Client: The target is the RSE1/DDB1/CPSF1 first beta-propeller domain-containing protein from Dinophyceae, possibly just one domain of it.

Target sequence: MSFGVFQQLAPSAVVDCSTFASFTSPDASNLVLCRGDRLEVYHLLQKQNRLRLAFATNLAGRVEALATIRPRPGAPENLVILFRRASYLVVVRYEQALGSIQTCGQHLLISSAVS

Starting minibinder: MSELEKLEKKIFSALANGGYEPNPIHIKETKEGMRFLGVVKVKEGGKIVYYGTVFRLVKLKDPNELKFVLERAEKFDSFEDAKKYVEEVKKELQ

The two are predicted to dock like this:
Amino acid sequence: MSFGVFQQLAPSAVVDCSTFASFTSPDASNLVLCRGDRLEVYHLLQKQNRLRLAFATNLAGRVEALATIRPRPGAPENLVILFRRASYLVVVRYEQALGSIQTCGQHLLISSAVS
Amino acid sequence: MSELEKLEKKIFSALANGGYEPNPIHIKETKEGMRFLGVVKVKEGGKIVYYGTVFRLVKLKDPNELKFVLERAEKFDSFEDAKKYVEEVKKELQ
Repeated sequence: MSFGVFQQLAPSAVVDCSTFASFTSPDASNLVLCRGDRLEVYHLLQKQNRLRLAFATNLAGRVEALATIRPRPGAPENLVILFRRASYLVVVRYEQALGSIQTCGQHLLISSAVS
Repeated sequence: MSELEKLEKKIFSALANGGYEPNPIHIKETKEGMRFLGVVKVKEGGKIVYYGTVFRLVKLKDPNELKFVLERAEKFDSFEDAKKYVEEVKKELQ
């Protein structure tokens, strides 16, 4: 049994980025939190006024910004993650078989701003 | 039966059905615990209104779950006014 309850509620006092997205499915309501290099995705449980952790994972580095994009109508939203030091972004989608993220693309930002 | 509880259910239902506005979503650690601040779009009688909201995030027995408890909400006719409210409340929280 783990006694890391305080870390599960606030493993870091600083949340760098957050958003809602339909990430785990087209109909999902997910709260996405980013704390440094840690990504946490929650399901919003409407009837219970609750969030339930869907999954958490560590990223390749510290996140500077987080955005969403829907790749096509009716699809779940992908997350767009801008990494601080490398000036590049990663696009990730939810992979149900993994229960976590899968990289869809990477883009080096030499001459354009990320939006 | 309280008015706050009724408003909480309405706002949470809208949030769960995609009525959120991502750009002023804030999660802030305060002296009284973690807070969620955001603007929630709600359809009321065929009219769209915007709530500037503050929820307290409460630890539950299951360590993978949190409960939203509505602390404050103010109704506005425009997104920009609700956003301004949320930003001002954010400054007030410690």

Consultant: All structures and outcomes here are computed predictions, with no binding measurements behind them.

Client: Does p.Tyr20Glu in the binder make the association less stable?

Consultant: No, predicted stability is about the same. The binder's loop residue Tyr20 rests against target Phe20, while glutamate finds no lasting partner. That ring contact seems dispensable here. The starting design remains the reference.

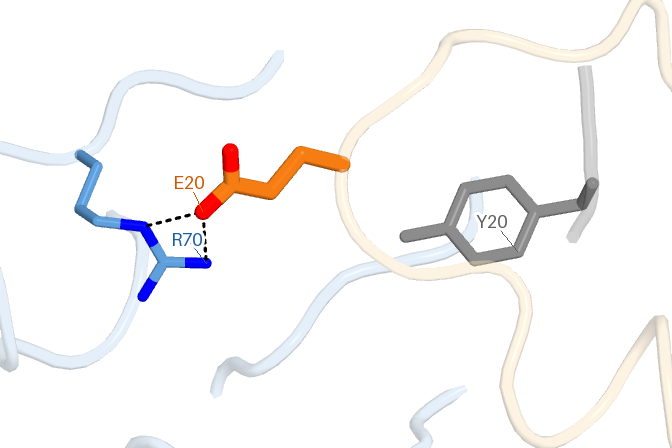
Binder p.Tyr20Glu near target Arg70, with the old binder overlaid on the new pose, the old side chain gray, the new one orange and target residues blue. The close-ups each come from a single predicted structure, whose polar contacts are dashed; the text counts only contacts that most of the models share.

Client: Does p.Glu65Arg make it bind the target better?

Consultant: No, it is predicted to bind far worse. Glu65, in the binder's third strand, forms salt bridges with target Arg50 and Arg52. With arginine there, the complex cannot be modelled reliably, plausibly because like charges repel.

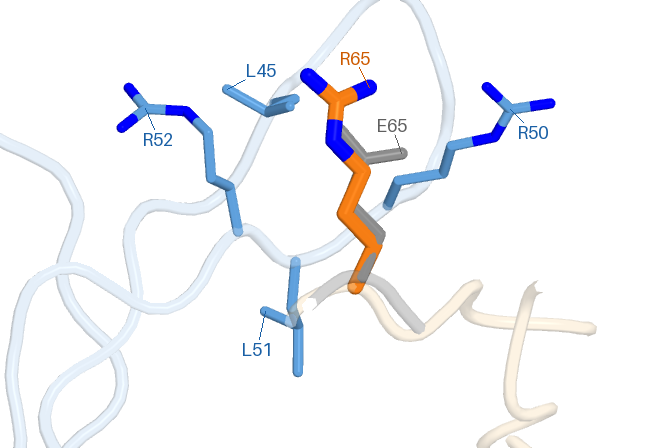
Binder p.Glu65Arg with target Leu45, Arg50, Leu51 and Arg52.

Client: Does the p.Ile27Tyr variant show enhanced affinity over the reference?

Consultant: No, predicted affinity is comparable. Either side chain at this binder loop position lies against target Val15 and Leu33, so the larger ring appears to fit without adding anything.

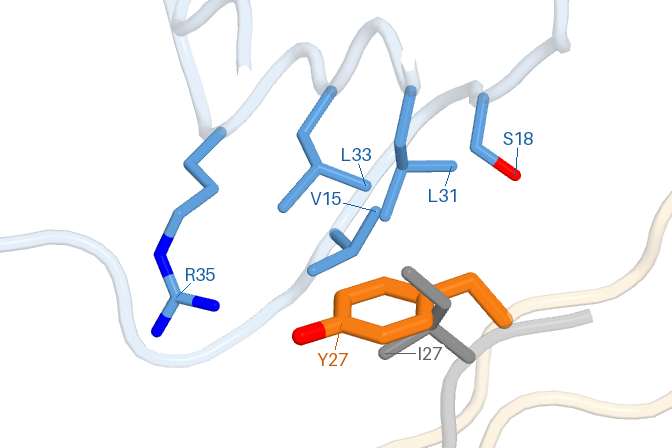
Binder p.Ile27Tyr with target Val15, Ser18, Leu31, Leu33 and Arg35.

Client: Is binding increased, decreased or unchanged with p.Leu15Phe?

Consultant: Decreased, by prediction. Leu15, in the binder's first helix, nestles against target Phe20. Phenylalanine leaves the binding arrangement uncertain, perhaps because a rigid ring fits poorly where the branched leucine sits.

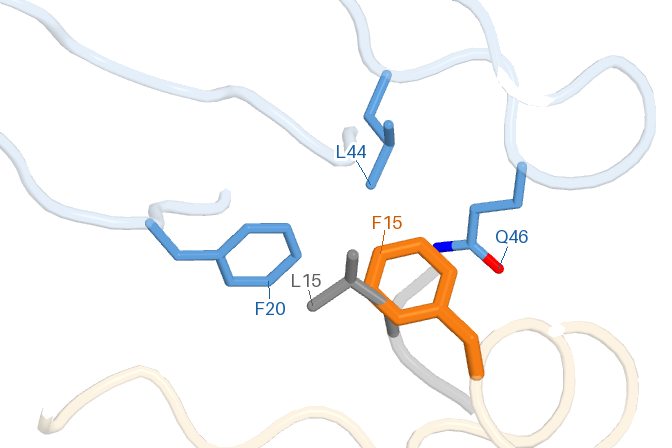
Binder p.Leu15Phe with target Phe20, Leu44 and Gln46.

Client: Does p.Asn64Phe destabilize the association?

Consultant: Yes, the modelled association becomes less stable. Binder Asn64, in the loop before the third strand, touches target Leu53 and hydrogen-bonds with it backbone to backbone. Phenylalanine gives no dependable placement; this loop may prefer a small polar residue.

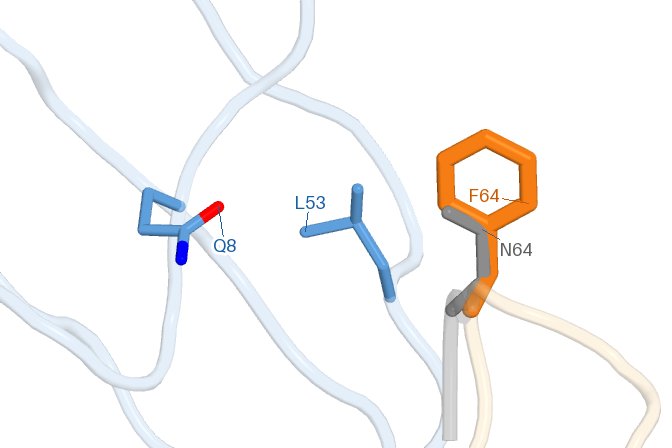
Binder p.Asn64Phe with target Gln8 and Leu53.

Client: Does p.Glu65Gln improve binding?

Consultant: No, predicted binding stays about the same. Glutamine gives up the salt bridges but hydrogen-bonds to target Arg50 and still leans on Arg52. A neutral polar side chain apparently suffices, so the harm from arginine probably goes beyond lost salt bridges.

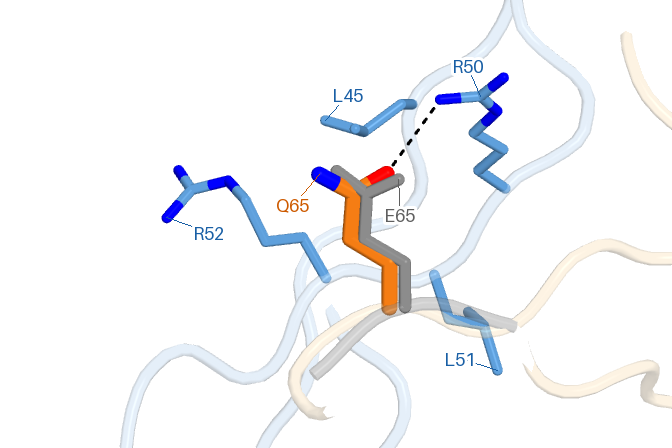
Binder p.Glu65Gln with target Leu45, Arg50, Leu51 and Arg52.

Client: Is affinity enhanced over the reference with p.Pro22Arg?

Consultant: Yes, predicted affinity is greatly enhanced, and this variant becomes the reference. Neither proline nor arginine at this binder loop position holds a consistent target contact, so contacts don't explain the gain. Removing proline's backbone constraint might let the loop settle differently.

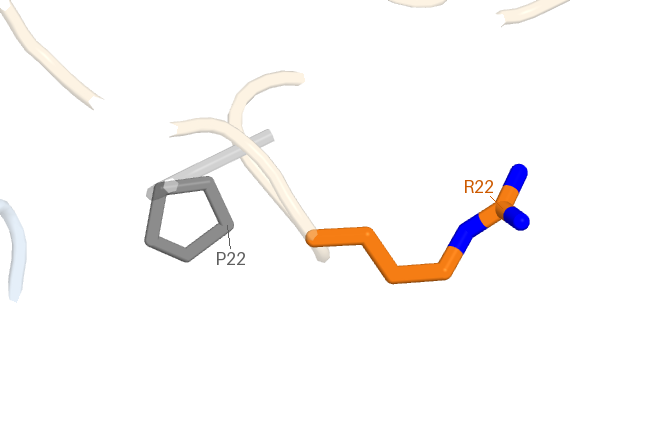
Binder p.Pro22Arg, with the old binder overlaid on the new pose and no target residue close enough to draw.

Client: How would you classify the effect of p.Glu65Pro on binding?

Consultant: Sharply decreased in the prediction, with no trustworthy model of the complex. Proline cannot replace glutamate's polar contacts with target Arg50 and Arg52. It may also distort the binder strand, whose backbone pairs with the target's on either side of this position.

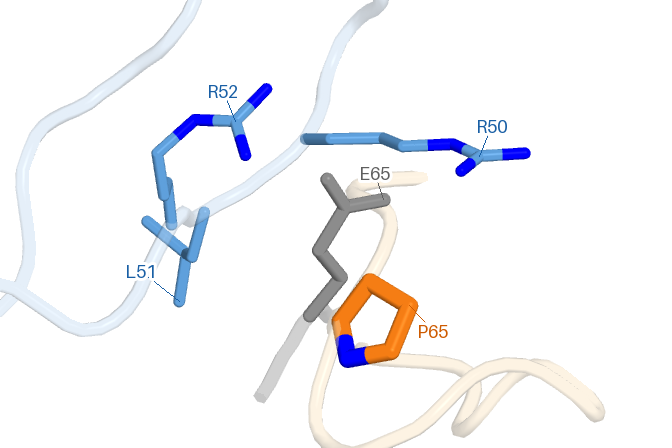
Binder p.Glu65Pro with target Arg50, Leu51 and Arg52.

Client: Does p.Leu15His make the association less stable?

Consultant: Yes, much less stable, as modelled. In the current reference, binder Leu15 touches target Phe20 and Leu44; histidine keeps only Phe20. The binder shifts, its Phe36 reaching target Leu31, while its Ser13 loses a hydrogen bond to target Gln46 and its Tyr20 leaves target Phe20. Both rings tried here fare poorly, suggesting that the site wants an aliphatic side chain.

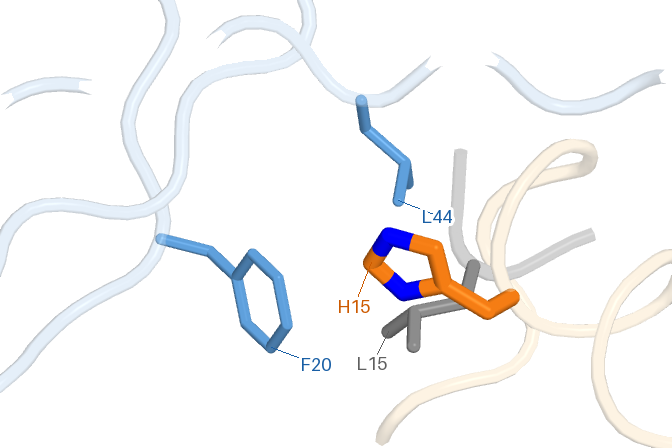
Binder p.Leu15His with target Phe20 and Leu44.

Client: Does p.Asn64Met make it bind better?

Consultant: No, it is expected to bind far worse. Methionine retains both the backbone hydrogen bond and the packing with target Leu53, so the contacts leave the drop unexplained. As with phenylalanine, a hydrophobic residue may be unable to support the loop's shape as asparagine does.

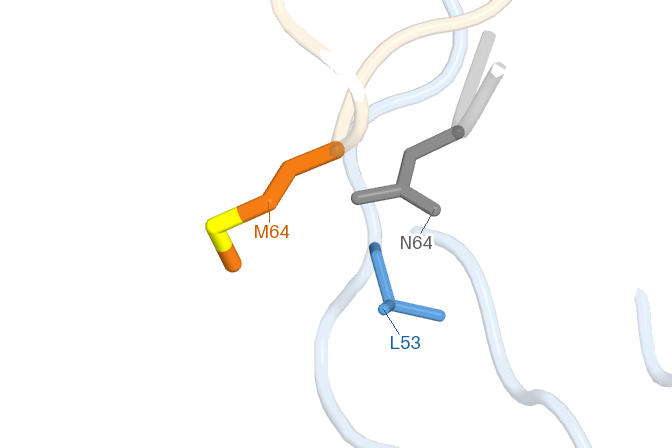
Binder p.Asn64Met with target Leu53.

Client: Does the p.Phe12Met variant have higher affinity than the reference?

Consultant: No, computed affinity is comparable. Phe12, in the binder's first helix, lies against target Leu44, Gln46 and Asn49. Methionine lets go of Gln46, as do the hydrogen bonds from binder Ser13 and Asn17. Binder Phe68 gains packing against target Leu44 and Asn49, which may compensate.

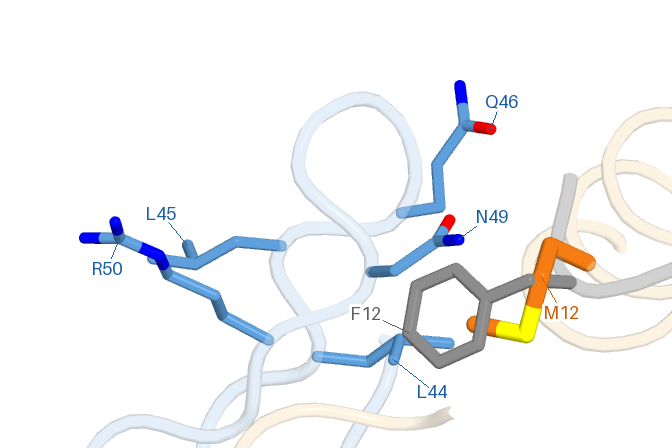
Binder p.Phe12Met with target Leu44, Leu45, Gln46, Asn49 and Arg50.

Client: Is binding increased, decreased or unchanged with p.Leu66Trp?

Consultant: Predicted binding is decreased. Leu66, in the binder's third strand, touches target Tyr42 and Leu51 and pairs with the Leu51 backbone. Tryptophan keeps the Leu51 contacts but loses Tyr42, possibly because it is too bulky to sit as leucine does.

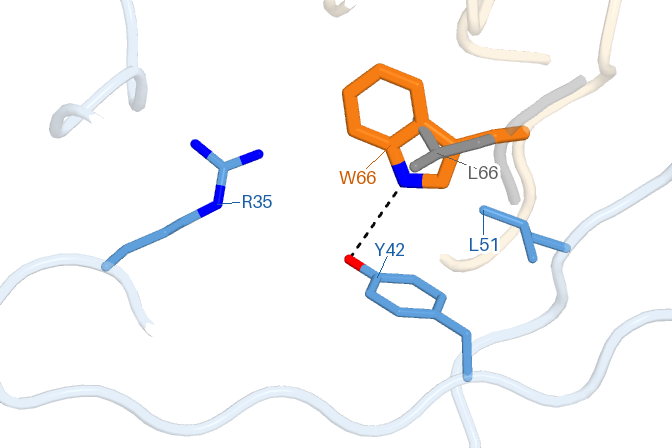
Binder p.Leu66Trp with target Arg35, Tyr42 and Leu51.

Client: Does p.Phe12Trp weaken the association?

Consultant: No, predicted stability is about the same. Tryptophan keeps target Leu44 and Asn49, reaches Arg50 and Leu51, and hydrogen-bonds to the backbone of Leu45 and Gln46. Binder Glu8, Lys67 and Phe68 add contacts with target Asn49, while binder Ser13 loses its bond to Gln46. The site seems to accept various large hydrophobic residues, and the extra contacts bring no evident gain.

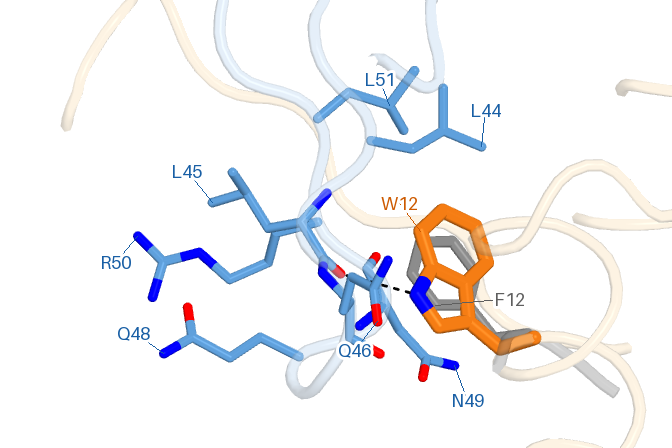
Binder p.Phe12Trp with target Leu44, Leu45, Gln46, Gln48, Asn49, Arg50 and Leu51.

Client: Does p.Lys67Tyr help binding?

Consultant: No, predicted binding is far worse. Lys67, in the binder's third strand, only grazes target Asn49 and Arg50, yet tyrosine leaves the binder without a reliable placement. Such light contacts hardly account for that, though a ring might disturb the adjacent strand pairing.

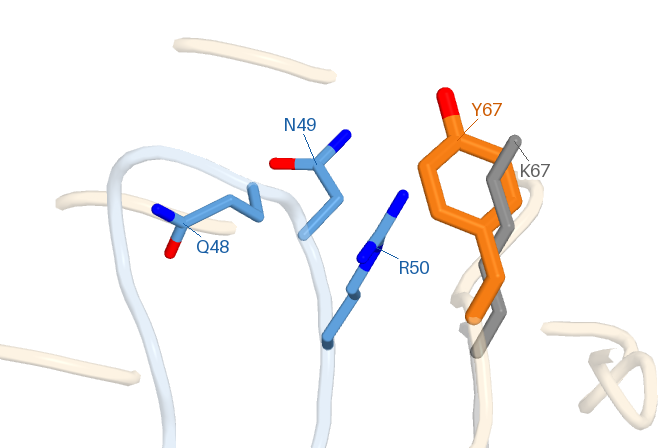
Binder p.Lys67Tyr with target Gln48, Asn49 and Arg50.

Client: Does the p.Tyr20Phe variant show enhanced affinity?

Consultant: No, modelled affinity is diminished. The ring still meets target Phe20, and binder Phe36 picks up target Leu31, but binder Leu15 loses target Leu44 and binder Asn17 loses its bond to target Gln46. Since glutamate was tolerated in the starting design, polarity may matter more here than the ring, though the references differ.

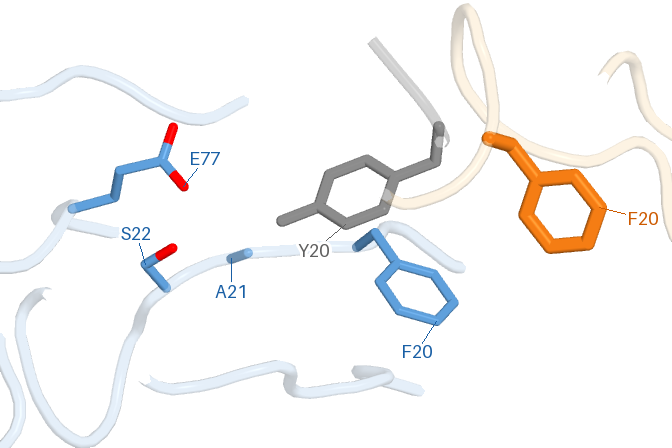
Binder p.Tyr20Phe with target Phe20, Ala21, Ser22 and Glu77.

Client: How would you classify the effect of p.Glu29Asp?

Consultant: Predicted binding is increased, and this variant, which retains Arg22, becomes the reference. Binder Glu29, in a loop, has no stable partner, and aspartate merely brushes target Ala13. Elsewhere, binder Phe12 gains target Arg50 and Leu51, and the backbone of binder Pro24 hydrogen-bonds to target Ser18. Binder Leu15 loses target Leu44, and binder Ile25 loses target Thr19 and Phe20. The shorter side chain probably acts indirectly, by resettling the loop.

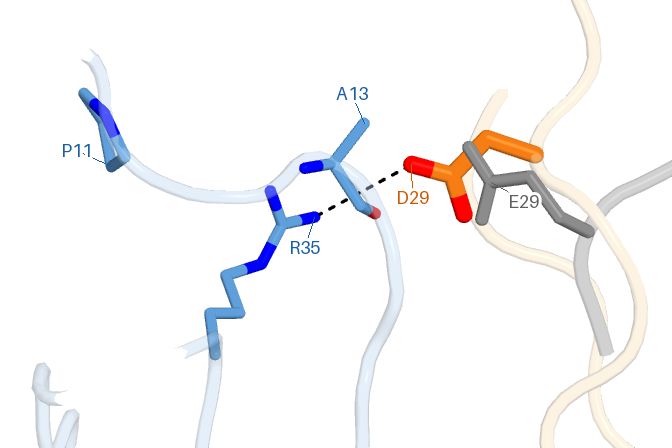
Binder p.Glu29Asp with target Pro11, Ala13 and Arg35.

Client: Does p.Asn17Gln make the association less stable?

Consultant: No, computed stability is about the same, so the reference stands. Asn17, in the binder's first helix, hydrogen-bonds to target Gln46, whereas the longer glutamine only skims Ser29 and Gln46. Binder His26 gains a bond to the backbone of target Val15, while binder Phe68 loses its backbone pairing with target Asn49. These changes may cancel out.

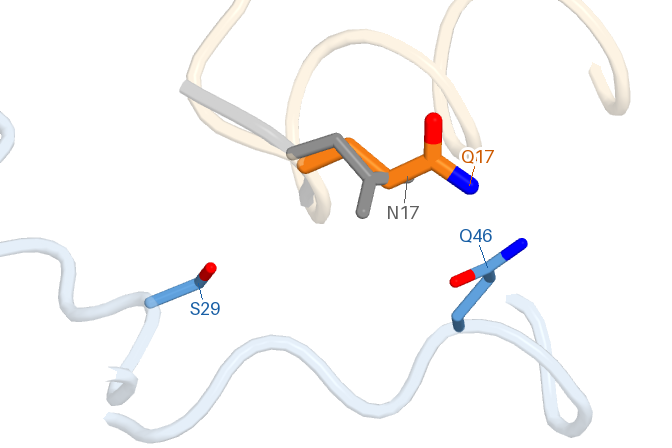
Binder p.Asn17Gln with target Ser29 and Gln46.

Client: Which design comes out best overall?

Consultant: The p.Pro22Arg/p.Glu29Asp design, predicted to bind far better than the start, with a confidently modelled interface. In this complex, binder Arg22 does engage the target, hydrogen-bonding with Thr19 and Phe20 and forming a salt bridge with Glu77. Those contacts are not steady with p.Pro22Arg alone, so they may not be the source of its gain.

Final sequence: MSELEKLEKKIFSALANGGYERNPIHIKDTKEGMRFLGVVKVKEGGKIVYYGTVFRLVKLKDPNELKFVLERAEKFDSFEDAKKYVEEVKKELQ

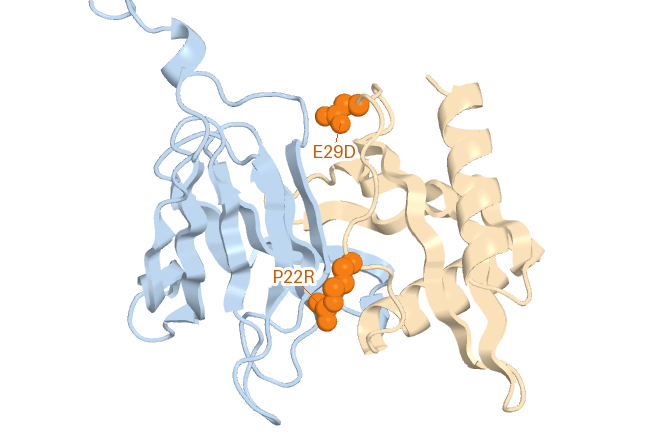
The whole final complex, with the target pale blue, the binder pale orange and the side chains that differ from the start as orange spheres.

Client: So what does this target want from a binder?

Consultant: The predictions favor a binder strand that pairs with the target backbone, using binder positions 64, 66 and 68 against target Leu53, Leu51 and Asn49. Along it they prefer asparagine at 64, leucine at 66, lysine at 67, and glutamate or glutamine at 65, facing target Arg50 and Arg52.

On the binder's helix, they favor a large hydrophobic residue at 12, over target Leu44, and leucine at 15, against target Phe20. In the loops, they favor arginine at 22 and aspartate at 29, with tyrosine preferred to phenylalanine at 20. Positions 17 and 27 tolerate the substitutions tried.

They disfavor arginine or proline at 65, large hydrophobic residues at 64, and the rings tried at 15, 66 and 67. Both predicted gains arise at loop positions with no steady target contact beforehand, so such positions deserve attention alongside the interface itself.